The binder covers a largely helical surface, rich in nonpolar side chains and edged by charged residues and the loops at both ends of the chain. It belongs to the target, an RNA polymerase sigma-70 region 4 domain-containing protein from Paenibacillus.

Target sequence: MTDRILSEAIKTLRPSERKVLYLKFMQDQTDKEIAESLGSTRQAATKLRKKVLLKLKSHLEKLKCTP

The binder is a nanobody, which starts as: QVQLQESGGGLVQPGGSLRLSCAASGLISKLNAMSWYRQAPGKERELVATTVSVTGVTQYADSVKGRFTISRDNAKNTVSLQMNSLKPEDTAVYYCNLAALRTDGFESYWGQGTQVTVSS

Backbone model:
Amino acid sequence: MTDRILSEAIKTLRPSERKVLYLKFMQDQTDKEIAESLGSTRQAATKLRKKVLLKLKSHLEKLKCTP
Amino acid sequence: QVQLQESGGGLVQPGGSLRLSCAASGLISKLNAMSWYRQAPGKERELVATTVSVTGVTQYADSVKGRFTISRDNAKNTVSLQMNSLKPEDTAVYYCNLAALRTDGFESYWGQGTQVTVSS
Repeated sequence: MTDRILSEAIKTLRPSERKVLYLKFMQDQTDKEIAESLGSTRQAATKLRKKVLLKLKSHLEKLKCTP
Repeated sequence: QVQLQESGGGLVQPGGSLRLSCAASGLISKLNAMSWYRQAPGKERELVATTVSVTGVTQYADSVKGRFTISRDNAKNTVSLQMNSLKPEDTAVYYCNLAALRTDGFESYWGQGTQVTVSS
């Protein structure tokens, strides 16, 4: 149930957003390291990480709809 | 591997309080959800409360809102459930659940459960 909602949220992510998720929370990379992996600026990596977290938060706030 | 240990269950009178605790051990990704479920005799297991690391999202079943409070210590991967104003219908086995990020999605881990009995 909770794992299903979390998995659904991950499936809505773009490939780059999903990569950021794994680099940050599985590998503990900093935003600078994530930026190097994506070929972007650190500021862009920070913005993308925050976007990913907002998407996750939005989906998780729907848990009340679970029977 | 990941192991969950619940504690804090017991027998209490209506209107009383209990505090459940669950400690998760093993290799656990920083993005995870820790939850309490409960199952009463003859009923399906139901979600009681959940809290998600990093996002701060917390959700409660309508039947426990205002009476139960979930909290977590991310450094220790420990979750607690403060249960106040307990009612006979809260009688159940309470299960701790961890949904942790893995390579290809989230994986669930369950504790063995702790009995909560609310009776006069």

Numbering runs sequentially along each chain and follows no antibody scheme. All structures and binding outcomes here are predictions, untested by experiment. Each trial makes substitutions in the template, meaning the best binder so far.

What does Leu101Phe do in the binder's CDR3 loop? Predicted affinity stays about the same, and the template is unchanged. Leucine lies against target Leu21, Tyr22 and Met26, and the larger ring also reaches Phe25. Contacts shift elsewhere, with binder Thr103 losing its backbone hydrogen bond to target Tyr22, so gains and losses may cancel.

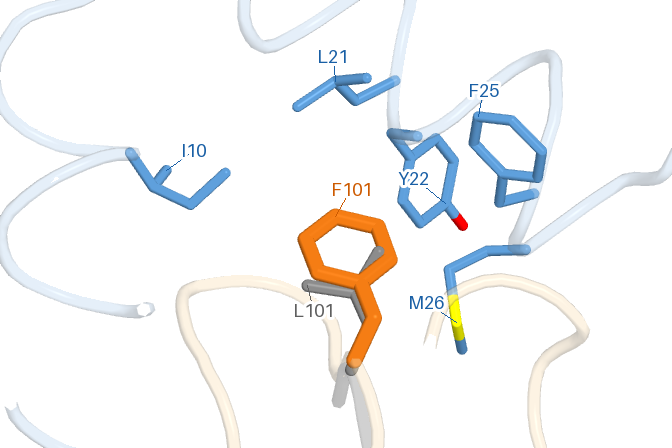
Leu101Phe is shown with the old side chain gray, the new one orange, and target Ile10, Leu21, Tyr22, Phe25 and Met26 blue. The close-ups each come from a single predicted structure, whose polar contacts are dashed; the description keeps to bonds found in a majority of the models.

How does Val57Pro/Ala99Ile, spanning CDR2 and CDR3, fare? It underperforms severely in silico and is dropped. In the template, Val57 rests on target Lys57 and Leu60, and Ala99 on target Asp3. The variant cannot be placed reliably on the target. Proline may distort the backbone, or isoleucine may fit poorly beside a charged loop.

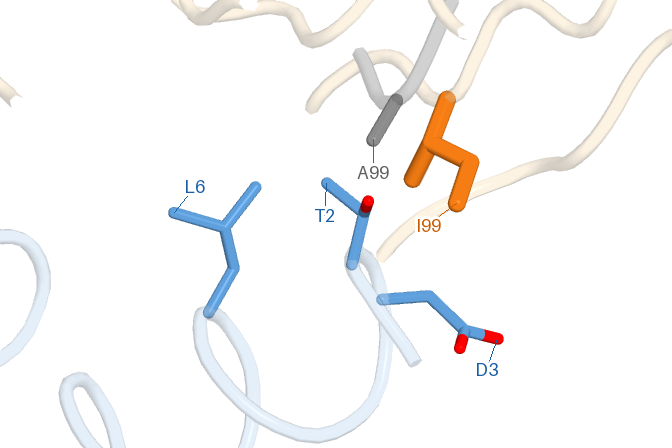
Ala99Ile is shown with target Thr2, Asp3 and Leu6.

Does Val54Leu in CDR2 make a difference? The modelled interaction holds roughly steady, so valine stays. Both side chains meet target Phe25 and Leu53, suggesting that this nonpolar patch accepts an extra carbon without rewarding it.

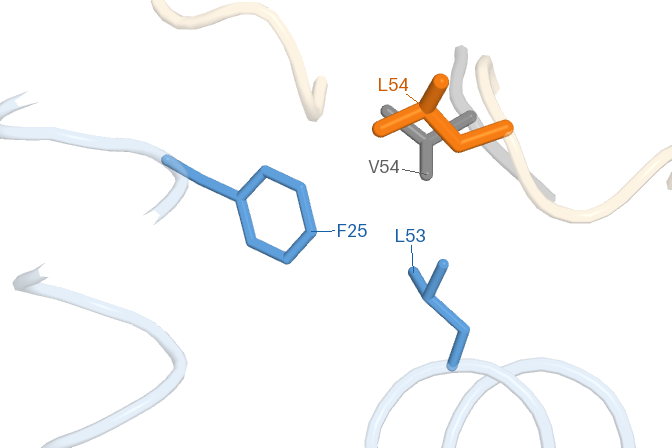
Val54Leu appears beside target Phe25 and Leu53.

What follows from Ala99Glu in CDR3? Predicted affinity is higher, and this design becomes the template. Alanine touches only target Asp3. Glutamate lies along target Arg4, Leu6 and Ser7, hydrogen bonding to the backbone of Ile5, Leu6 and Ser7 and to the Ser7 side chain. A helix begins here, and a helix's first turn exposes backbone NH groups, so the carboxylate probably acts as a cap. Binder Leu47 and Thr50 also settle against target Ile5.

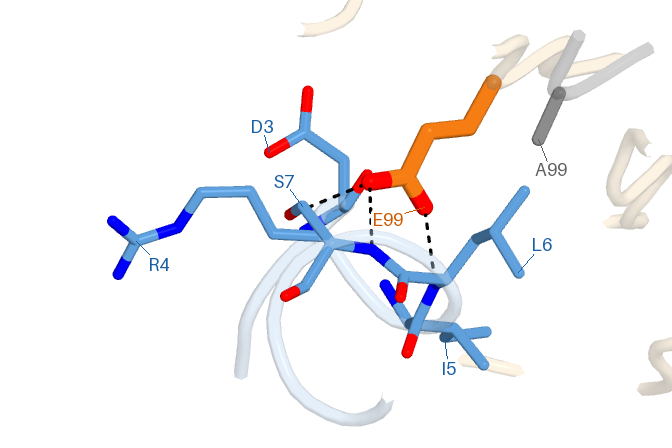
Ala99Glu is drawn with the target stretch from Asp3 to Ser7.

How does Lys30Arg/Thr103Val compare? It performs about equally in silico and is not kept. In CDR1, arginine retains lysine's salt bridge to target Asp28 and adds contact with Phe25 and a hydrogen bond to the Lys24 backbone. Valine trades threonine's glancing contact with target Met26 for packing against Tyr22. Repulsion between the arginine and target Lys24 may offset these additions.

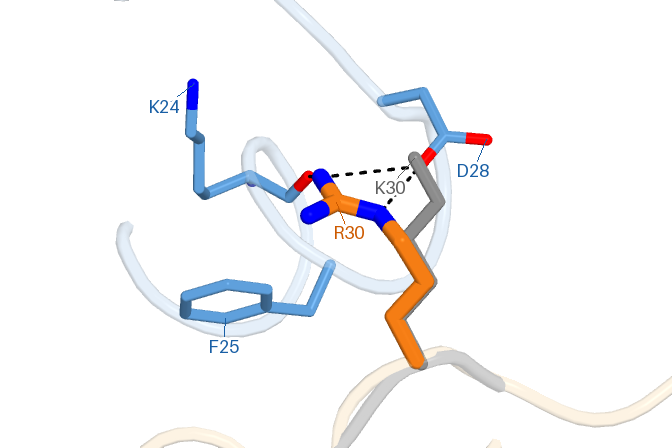
Lys30Arg is shown with target Lys24, Phe25 and Asp28.

What happens with Leu31Ser/Ser108Thr? Predicted affinity is far lower, and the template stands. Leu31 in CDR1 nestles among target Leu6, Leu21, Phe25 and Leu56, while Ser108 in CDR3 hydrogen bonds to target Asp3. No dependable model of the new complex emerges. Putting a small polar residue in that hydrophobic cluster is a plausible cause, although the trial does not isolate it.

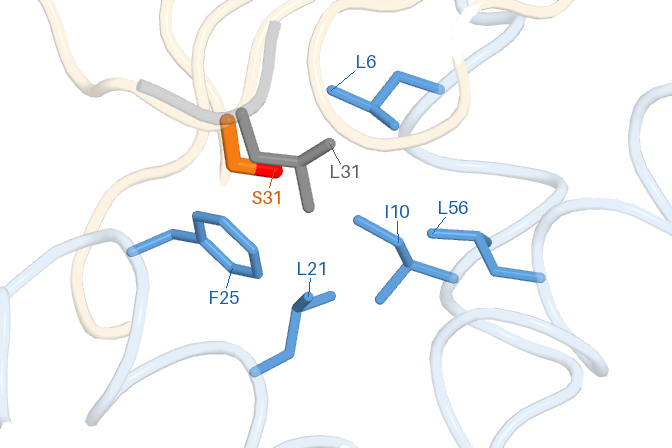
Leu31Ser appears among target Leu6, Ile10, Leu21, Phe25 and Leu56.

Where does Glu99Trp/Ser108Glu lead? The modelled interaction gets weaker, so neither is retained. Tryptophan leans on target Arg4 but makes none of glutamate's hydrogen bonds to the helix. Binder position 108 exchanges its hydrogen bond with target Asp3 for a salt bridge with Arg4, which apparently cannot make up for the missing cap.

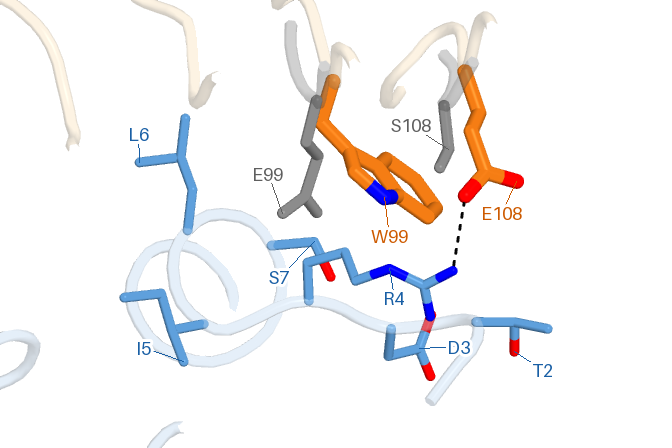
Glu99Trp/Ser108Glu is drawn with target residues Thr2 through Ser7.

What is the effect of Val52Ile/Glu99Ala/Asp104Gly? The variant underperforms in silico and is set aside. Binder position 52 touches target Leu60 either way, and position 104 has no lasting contact before or after. Alanine at 99 returns to target Asp3 and gives up the bonds to the helix, the likeliest explanation among the three changes.

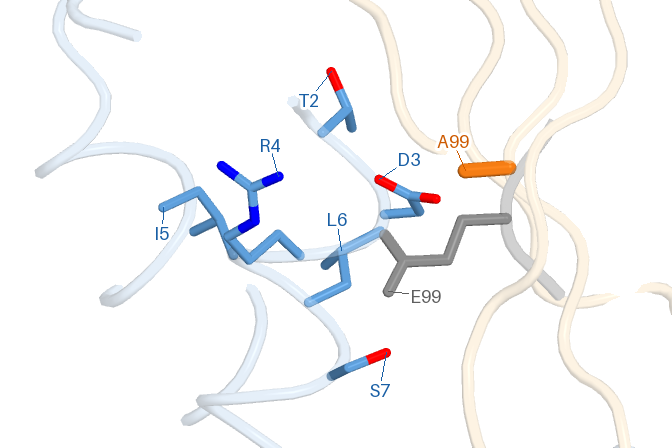
Glu99Ala is shown alongside target residues Thr2 through Ser7.

How does CDR3 respond to Arg102Val/Phe106Leu? The pair outperforms the template in silico and is carried forward. Valine, like arginine, only grazes target Tyr22 and Met26, and leucine keeps phenylalanine's contacts with target Leu6, Ser7 and Ile10. The backbone of binder Gly105 gains a hydrogen bond to target Tyr22. The loop may sit more comfortably, but the substituted residues' own contacts do not explain the gain.

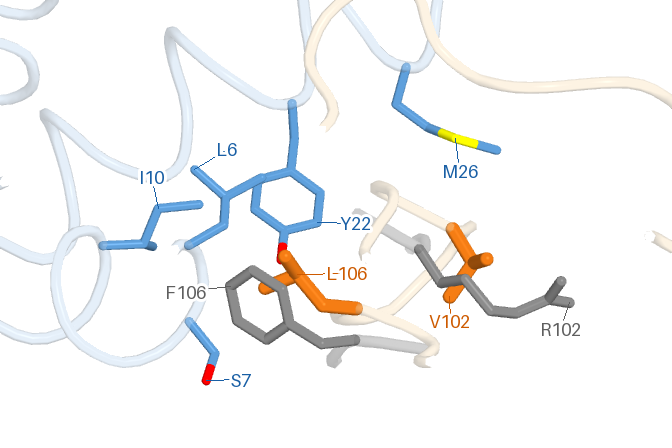
Arg102Val/Phe106Leu appears with target Leu6, Ser7, Ile10, Tyr22 and Met26.

What comes of Ser29Gly/Leu101Phe/Thr103Gly? Predicted affinity is lower, leaving the template in place. Here phenylalanine keeps target Met26 and reaches Ile10, but loses leucine's contacts with Tyr22 and Phe25. The bond from binder Gly105 to target Tyr22 also goes. Binder positions 29 and 103 remain marginal to the interface, though glycines there could loosen their loops.

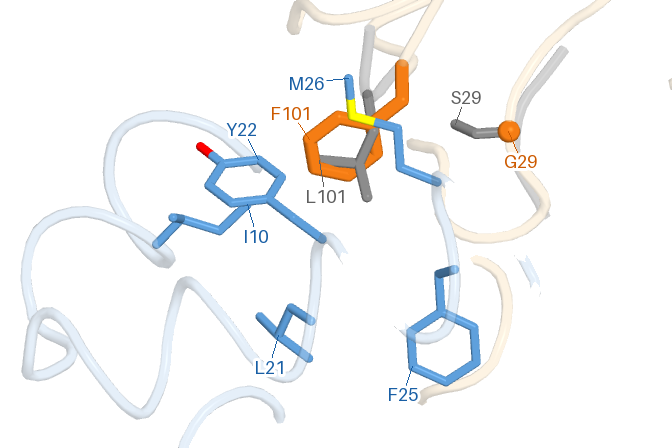
Ser29Gly and Leu101Phe are drawn with target Ile10, Leu21, Tyr22, Phe25 and Met26.

Does Asn32Leu/Ser108Gln shift the balance? The modelled interaction gets weaker, and the pair is discarded. Position 32 in CDR1 merely brushes target Leu6 in either form. Glutamine bonds to the backbone of target Asp3, whereas serine bonds to its side chain, and binder Gly105 loses its bond to target Tyr22. Either difference could contribute.

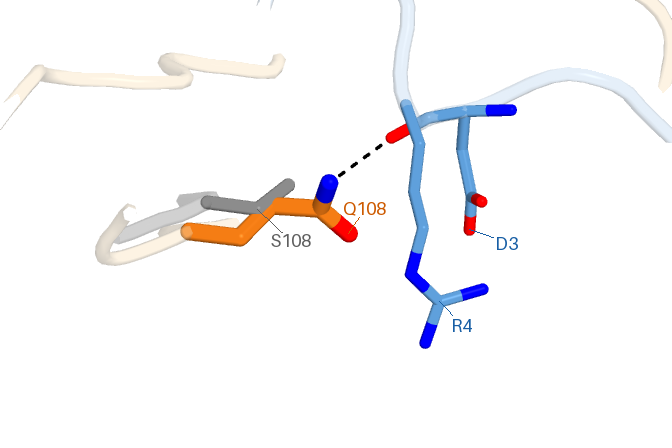
Ser108Gln is shown beside target Asp3 and Arg4.

What does Thr55Val/Leu101Phe/Ser108Leu bring? The modelled interaction gets stronger, and all three enter the template. Position 55 in CDR2 moves from target Leu56, Lys57 and Leu60 to Leu53 and Lys57. Phenylalanine keeps target Tyr22, Phe25 and Met26 while adding Ile10. Leucine at 108 replaces a hydrogen bond to target Asp3 with packing against Asp3 and Arg4, and binder framework Arg45 gains a salt bridge to that aspartate. Since Leu101Phe alone is neutral in the starting design, the benefit probably depends on its companions or on the altered template.

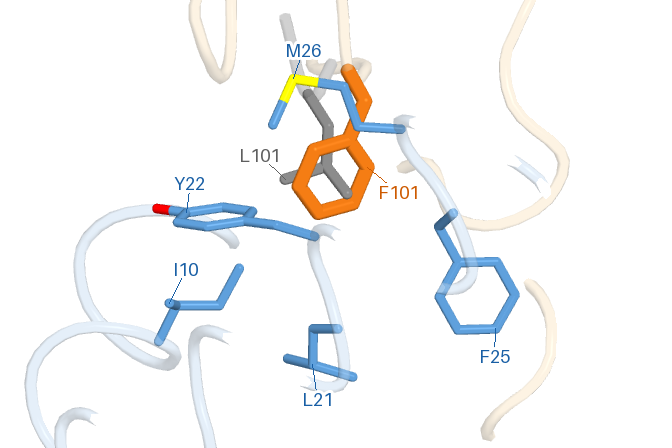
Leu101Phe appears with target Ile10, Leu21, Tyr22, Phe25 and Met26.

What if Glu99Ala/Val102Arg/Leu108Ser restores three starting residues? Predicted affinity is much lower, so the template holds. Alanine loses the helix hydrogen bonds and scarcely reaches target Leu6, while arginine stays peripheral. Serine finds no steady partner where leucine covers target Asp3 and Arg4, and binder Arg45 loses its salt bridge. Releasing several holds on the target's N-terminal segment together may explain the size of the drop.

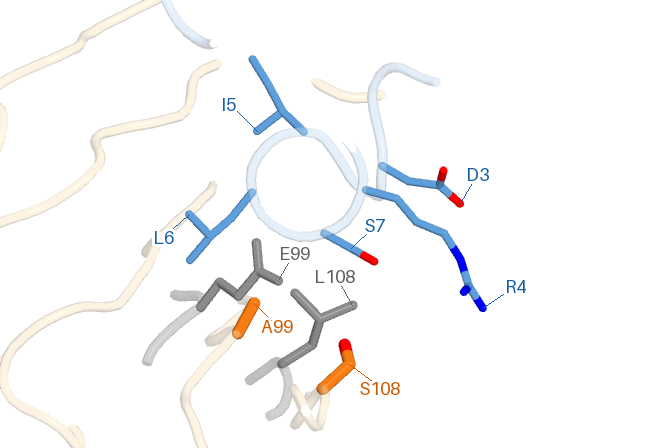
Glu99Ala and Leu108Ser are shown with target residues Asp3 through Ser7.

How does Leu31Met/Gln59Asp/Val102Tyr, with one change in each CDR, turn out? It underperforms by a wide margin in silico and is not adopted. Methionine keeps leucine's contacts with target Leu6, Phe25 and Leu56, and tyrosine meets target Met26 more fully than valine does. Aspartate stays against target Cys65 and bonds to its backbone, but loses glutamine's bonds to the Leu60 and Glu61 backbone. Its inability to donate a hydrogen bond may matter, though the other substitutions could share the blame.

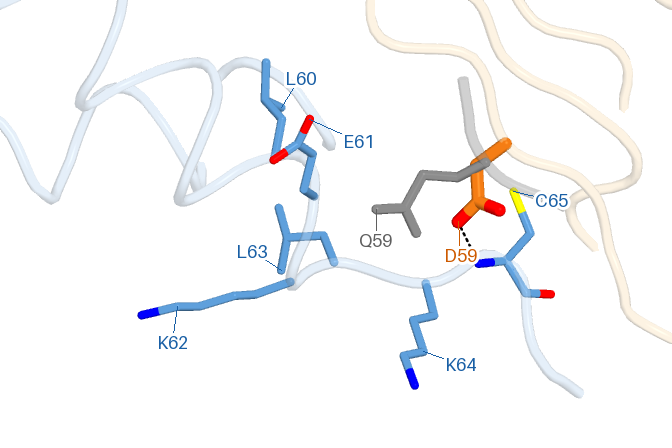
Gln59Asp is drawn with the target stretch from Leu60 to Cys65.

What does Val52Ser do in CDR2? Predicted affinity is lower, and valine remains. Valine sits against target Leu60, whereas serine only skims Leu6 and Leu60. As the sole change, it suggests that this spot needs a nonpolar side chain to cover the leucine.

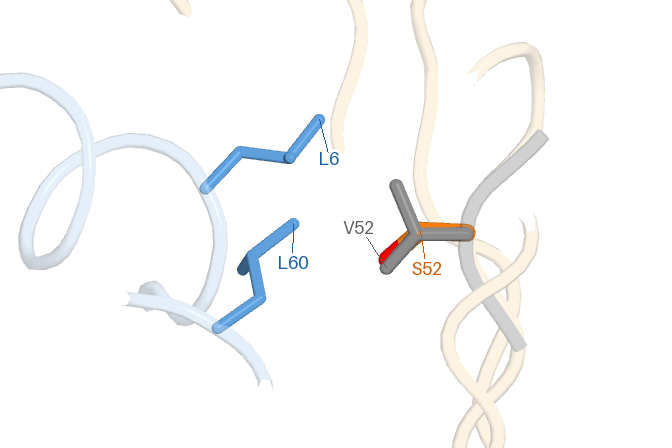
Val52Ser appears near target Leu6 and Leu60.

And Gly105Glu in CDR3? The modelled interaction gets weaker, so glycine is kept. Glycine lightly touches target Met26, while glutamate has no consistent partner, and binder Phe101 loses contact with target Phe25. Although CDR1 picks up contacts, CDR3 may depend on a backbone shape that glycine adopts more easily.

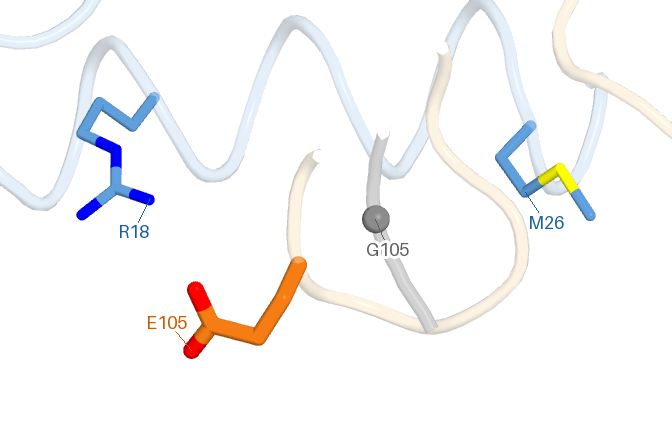
Gly105Glu is shown with target Arg18 and Met26.

What results from Asn32Val/Thr50Met/Val55Tyr? The design underperforms heavily in silico, and the template is retained. Binder position 32 still hardly meets target Leu6, and position 50 still rests on target Ile5. Tyrosine keeps valine's partners, target Leu53 and Lys57, adds Leu56 and Leu60, and bonds to the Leu53 backbone. However, binder Val54 loses target Leu53, and binder Leu108 loses target Arg4. Crowding is possible, but the contacts do not account for so large a fall.

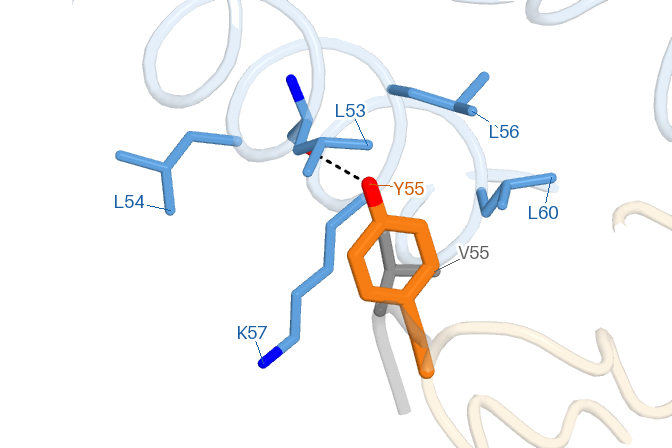
Val55Tyr is drawn with target Leu53, Leu54, Leu56, Lys57 and Leu60.

The best design overall carries Thr55Val/Ala99Glu/Leu101Phe/Arg102Val/Phe106Leu/Ser108Leu. Its predicted affinity is far higher than that of the starting nanobody, and its interface is modelled with confidence.

Its sequence is: QVQLQESGGGLVQPGGSLRLSCAASGLISKLNAMSWYRQAPGKERELVATTVSVVGVTQYADSVKGRFTISRDNAKNTVSLQMNSLKPEDTAVYYCNLEAFVTDGLELYWGQGTQVTVSS

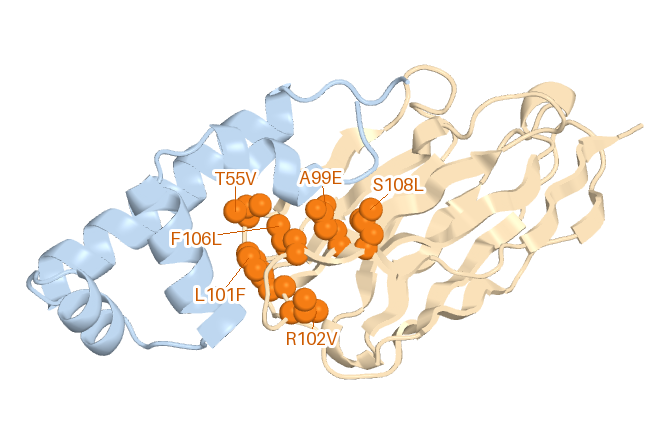
The whole final complex is shown with the target pale blue, the binder pale orange and the side chains that differ from the start as orange spheres.

Against this target, the predictions most clearly favor glutamate at binder position 99, where it can cap the helix beginning at target Ile5. It helps as a lone substitution, and every trial that removes it underperforms in silico, though always alongside other changes.

Around that polar anchor, they favor nonpolar side chains. Binder Leu31 meets target Leu6, Phe25 and Leu56, and the CDR2 valines at 52, 54, 55 and 57 line the target helix that carries Leu53 and Leu60. In CDR3, leucine or phenylalanine at 101 covers target Tyr22, Phe25 and Met26, while leucines at 106 and 108 lie along the target's N-terminal segment. Support for those two leucines, and for binder Val55 and Val102, comes only from combined substitutions.

The models also favor keeping binder Gln59 for its hydrogen bonds to the target backbone, and glycine at 105. They argue against serine at 52 and, less directly, against serine at 31, proline at 57, bulky nonpolar residues at 99 and tyrosine at 55. A side chain that touches more of this target does not necessarily raise predicted affinity.